# A minibinder interface with an Oscillospiraceae flavin reductase

The target is a flavin reductase from Oscillospiraceae, possibly represented by a single domain. Its binding site spans helices, loops and a short stretch of strand, mixing aromatic and charged residues.

Target sequence: MAFQEIDVTKLTQNPFQLIGRDWALVTAGTPEKYNTMTVSWGNMGVMWNKNIVTAFIRPQRYTHEFLETGEFFTLSFYGEEMRKVLALCGKVSGRDVDKIAETGLNPVVNGEHIYFEQAKLVFFCKKIYRDHIRPEGFLADYIADSYPEKDYHDIYMGEILKAYIQE

Starting minibinder, 83 residues: MILDNLNILEVKIRQGEDGDSFHIVIYYKVDGEKKALNLNARYEDGELDIIFDAEDYAALDLDEEELYELAKEIIEKYLEEEQ

The two are predicted to dock like this:
């Protein structure tokens, strides 16, 4: 299989399916030192006349350190055959486990970005905005149910610089 | 049965106005920390579809079939009690 570059404005995949059901890996850091984790929250859209993805990361996650200090990240999506790999990458910390060795993910470097050969869709992102979820903004009663330990997610918005897809 | 293997503190369930939608929050305890699993479900005529947070799911050490059965049990018990 070979990746092909696509125009994200012609993307036909449903973002609710891609993010909420298929899940994604957020991979941040440099080619020399990076980390990845599974996410099931996100947004895709347009802000500041740029094509944007938004990632949400709890502050205690190892990947949070890489997103705080780094300029670039990838968001990558997978087929059903990778489902157990995504479950593992959401369960264990890269501090404690060599996720590449445990999963068989094959890292690929593209400039300052890292992604994996097994991905079906990859967004190559530059972090352009960060913020925090704040409890003062909770307008629905159920939102606090996601935060019994008050570990409110940090928000990372990335400009999509390019995207790859493969079959 | 699956509930017996979890240190469950509380289960919250809210049925949507359409009658088929449910929001379920399972509070549980792992290593002294309170955790929550949030899931949204659609249940109609014995058919269940769920969406859940990947990180919350992974922390429970359940496979997806087990999580599906847990959600089904919670909803069916709720519906029996709401008759």

Initially, the binder's strands face target R21, Y142, D145 and P148. Its first helix and the preceding loop meet target W23, M37, S40, W41, R61 and K91, while its second helix reaches target R83. All structures and binding effects here come from computation, not experiment. Each step mutates the parent sequence, meaning the best binder so far.

## The sheet and the approach to helix 1

In step 1, K35R+A36S increases the binder's predicted affinity, and both mutations enter the parent sequence. On strand 3, S36 keeps alanine's contact with target P148 and adds a hydrogen bond to the target D145 backbone. Binder R35 lies near the like-charged target R61, so serine seems the likelier contributor, although neither mutation is tested alone.

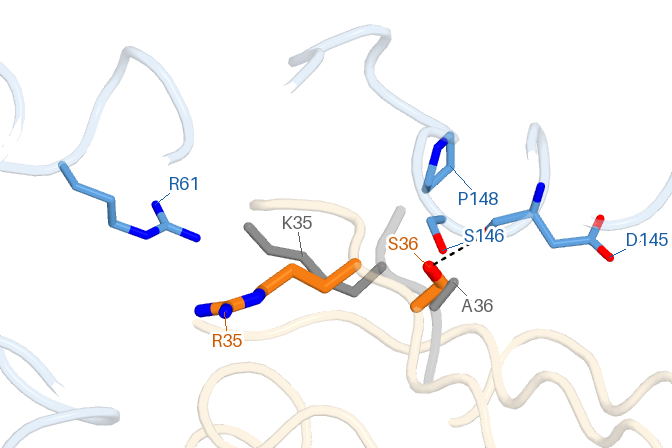
A36S and K35R near target R61, D145 and P148, with old side chains gray, new ones orange and target residues blue. Dashes in these pictures mark polar contacts in a single prediction; the text follows the consensus of the predictions, so the two can differ.

Step 2 compares N38Q+F52A+E55A with the parent sequence, and the computed outcome is strongly negative for binding. Binder Q38 contacts target S146 instead of D145. The alanines give up most of the packing against target W23 and the salt bridge to target R61, and binder D53 loses its hydrogen bond to target W41. These losses probably compound one another.

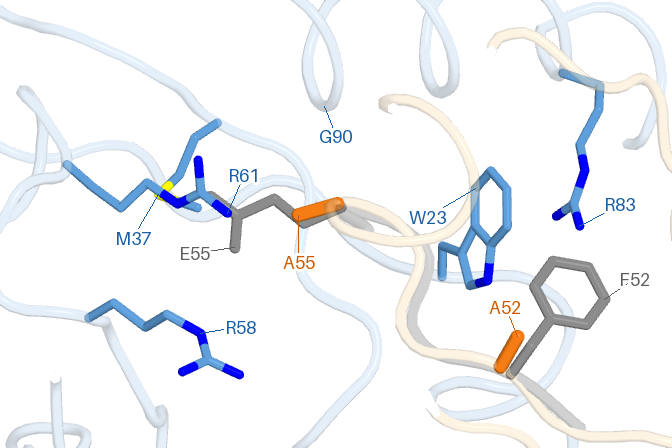
E55A and F52A with target W23, M37, R58 and R61.

Relative to the parent sequence, the step 3 binder carrying V25K+Y27R+D53P shows a large loss of predicted affinity. On strand 2, K25 gains a salt bridge to target D145, but binder positions 12, 27 and 36 lose their bonds to that residue. In the binder's loop, proline cannot reproduce the D53 hydrogen bond to target W41.

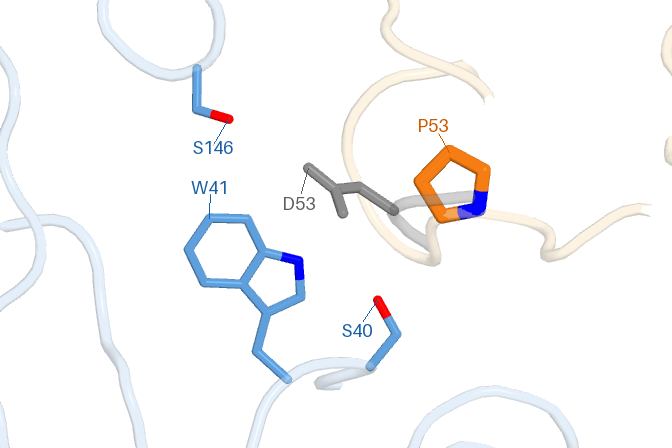
D53P beside target S40, W41 and S146.

## Helix 1 and the strand contacts

In step 4, E33R+D49M+E55M decreases predicted affinity. Binder R33 only grazes target E149, while the methionines remove salt bridges to target R21 and R61. Binder M55 rests against target M37, T38, R61 and G90, but this broader packing apparently fails to compensate.

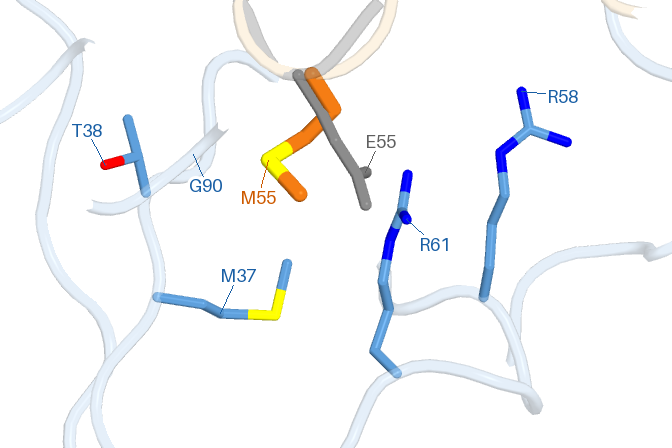
E55M among target M37, T38, R61 and G90.

For A54P+E55V in step 5, the computed outcome is negative for binding. Binder P54 still touches target W23 but loses the backbone hydrogen bond to target S40, consistent with proline's lack of an amide hydrogen. Binder V55 contacts target G90 instead of pairing with R61, and the bond from binder D53 to target W41 also disappears.

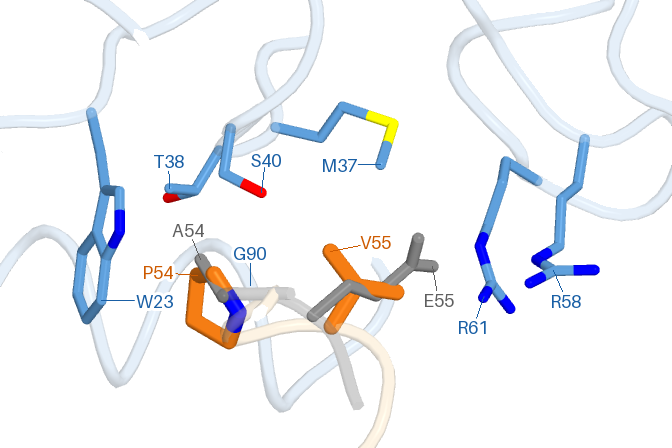
E55V and A54P near target W23, S40, R61 and G90.

Compared with the parent sequence, the step 6 binder carrying M1R+H23D+N38V shows essentially no change in predicted affinity and is not kept. Binder position 1 stays off the interface, and V38 lies against target D145 as asparagine does. Binder D23 loses contact with target Y142, and R14 its salt bridge to target D145, at no evident net cost.

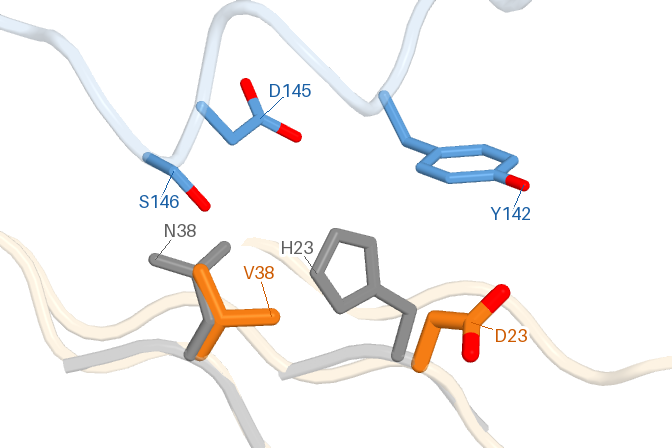
N38V and H23D with target Y142, D145 and S146.

In step 7, Y27S+I51V+E55L sharply decreases predicted affinity, and the binder shifts on the target. The small S27 loses tyrosine's contacts with target D145 and P148. Binder V51 moves from target R21 to W23, T38 and G90, while binder L55 leaves target R61 for Q60 and E149. These new contacts probably reflect displacement rather than improved fit.

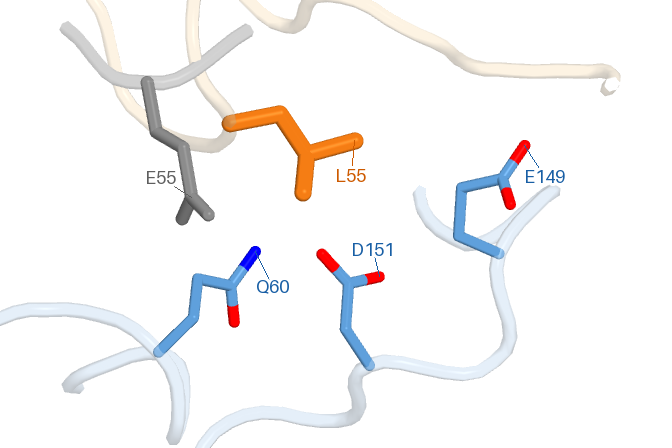
E55L near target Q60 and E149, with the old binder laid onto the new pose.

Step 8 tests Y27K+A54F+E64D, and the computed outcome is strongly negative for binding. The binder cannot be placed reliably, so its contacts offer no explanation. In the parent sequence, A54 sits against target W23 and S40, where phenylalanine might be too bulky. The other mutations alter the partners of target D145, P148 and R83 and could matter as much.

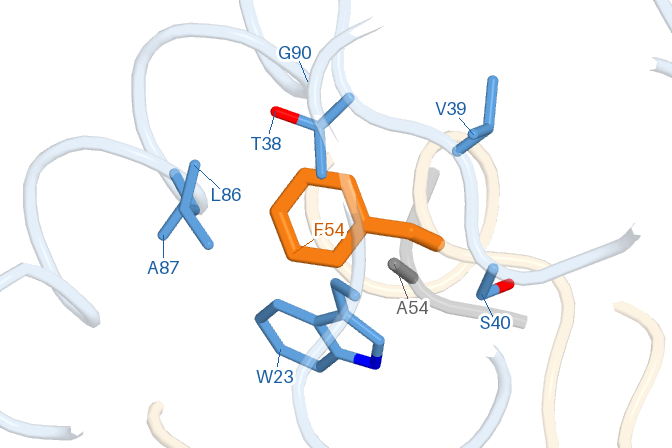
A54F with target W23, T38, S40 and A87.

## Strand 3 and the surrounding charges

Against the parent sequence, the step 9 binder carrying E33R+N38V+I51V shows a gain in predicted affinity, and all three mutations are carried forward. Binder R33 forms a salt bridge with target E149, V38 retains packing against target D145, and V51 only brushes target G20 and R21. Binder H23 gains a hydrogen bond to target D145 as K12 and Y27 lose their bonds to it. Placing a positive charge near target E149 plausibly helps, but each mutation appears earlier in a combination that brings no gain, so context seems to matter.

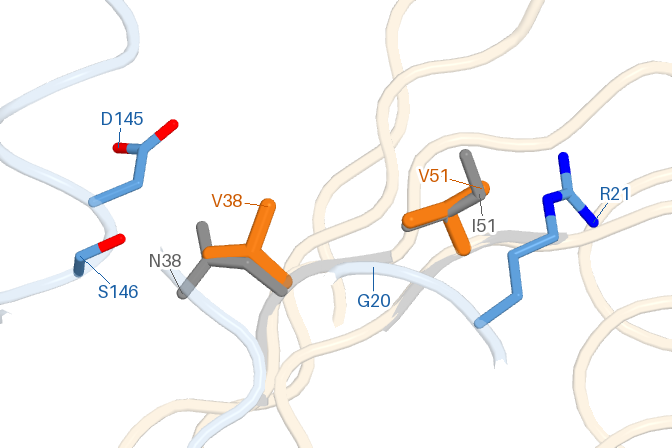
N38V and I51V with target G20, R21, D145 and S146.

In step 10, S36E+Y57H lowers predicted affinity. Binder E36 gains a salt bridge to target R58 but loses serine's hydrogen bond to the target D145 backbone. Binder D56 meanwhile loses its own bridge to target R58, suggesting a mere exchange of partners. On helix 1, H57 still meets target W23, with a smaller ring.

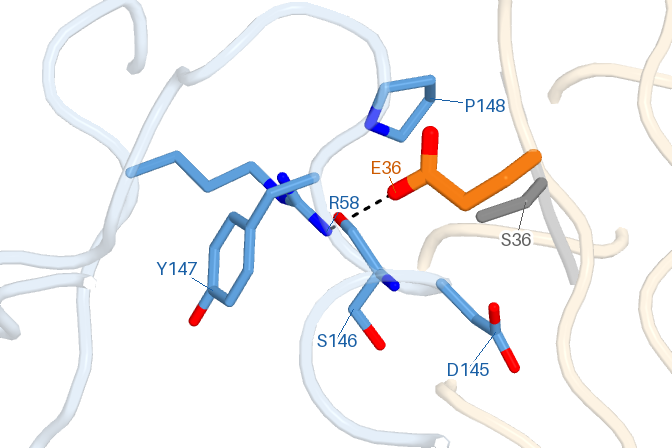
S36E beside target R58, D145, S146 and P148.

For R14K+K72A in step 11, the computed outcome is about flat for binding, and the parent sequence stands. On strand 1, K14 loses arginine's salt bridge to target D145, which therefore appears dispensable. Position 72 on binder helix 2 has no lasting target contact in either form.

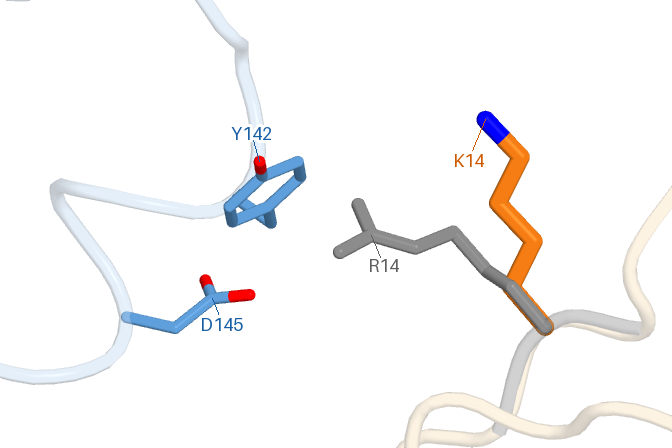
R14K near target Y142 and D145.

## Strand 2 and the helices

Compared with the parent sequence, the step 12 binder carrying Y27W+E55Y shows little change in predicted affinity and is not adopted. Binder W27 preserves the packing against target P148. Binder Y55 gives up the salt bridge but lies against target R58 and R61. Aromatic rings can interact favorably with arginine, which may offset the lost charge.

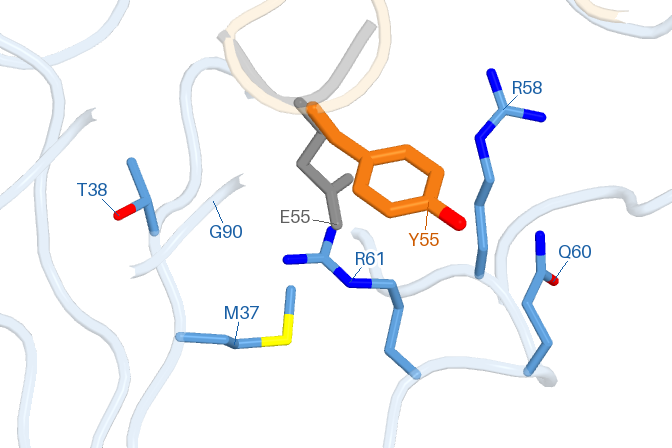
E55Y among target M37, R58, Q60 and R61.

In step 13, V30K+A58G+L70F does not appreciably alter predicted affinity, and the parent sequence is retained. Binder positions 30 and 70 remain outside the interface. Glycine at 58 removes a methyl group and most of the contact with target K91, while binder K34 gains a backbone hydrogen bond to target E149.

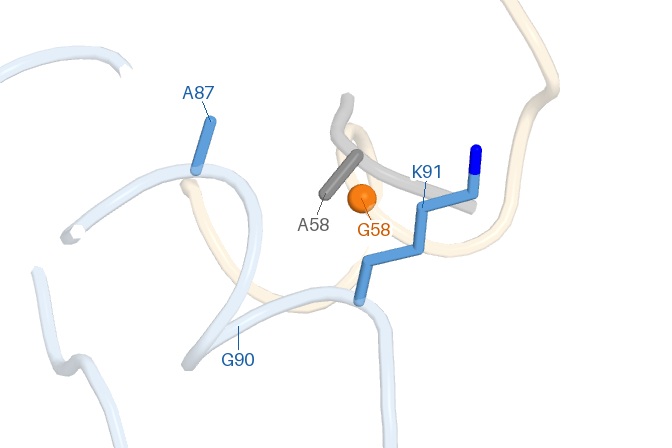
A58G beside target A87, G90 and K91.

Step 14 introduces E55K+E64A, and the computed outcome is strongly negative for binding. The salt bridges to target R61 and R83 vanish, and the binder docks differently, with K55 against target Q60. Reversing one negative charge and removing another probably leaves the helices poorly matched to this basic surface.

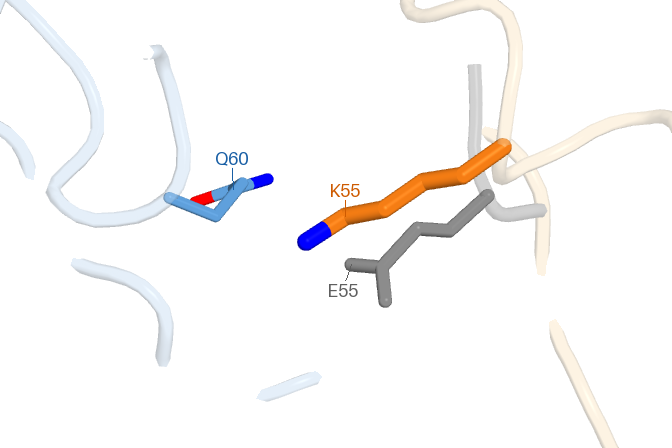
E55K near target Q60, with the old binder superimposed on the new pose.

Relative to the parent sequence, the step 15 binder carrying Y27F+A58G+A59D shows a large loss of predicted affinity. It adopts a different pose, in which F27 still meets target P148 but neither G58 nor D59 holds a target contact. The tolerance of A58G in step 13 points toward the other mutations or the combination, though the contacts do not reveal the cause.

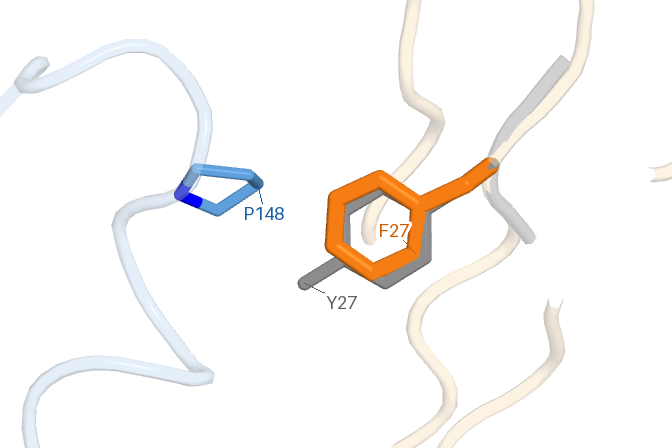
Y27F beside target P148, with the old binder superimposed on the new pose.

## The whole interface

The best design comes from step 9 and carries E33R+K35R+A36S+N38V+I51V. It is predicted to bind better than the starting design, with a confidently modelled interface.

Final sequence: MILDNLNILEVKIRQGEDGDSFHIVIYYKVDGRKRSLVLNARYEDGELDIVFDAEDYAALDLDEEELYELAKEIIEKYLEEEQ

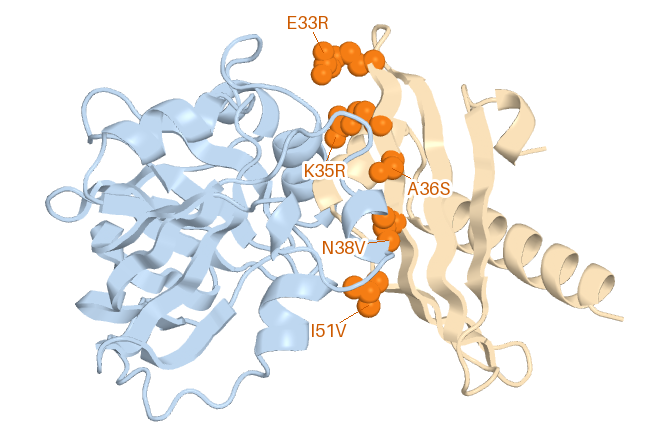
The final complex, with the target pale blue, the binder pale orange and side chains that differ from the start as orange spheres.

Along the binder's sheet, the predictions favor a small hydrogen-bonding side chain at 36 for the target D145 backbone, arginine at 33 for target E149, and tyrosine or tryptophan at 27 against target P148. Valine is accommodated at 38 and 51. Around target W23, S40 and W41, they favor retaining the binder's aromatic F52 and Y57, hydrogen-bonding D53 and small A54. Acidic binder residues at 49, 55, 56, 61 and 64 complement target R21, R61, R58, K91 and R83, respectively, although tyrosine at 55 is tolerated alongside W27.

Because mutations are always tested together, these preferences remain inferences. The predictions favor avoiding proline at binder positions 53 and 54, bulk at 54, glutamate at 36, serine or basic residues at 27, and aliphatic or positively charged side chains at 55.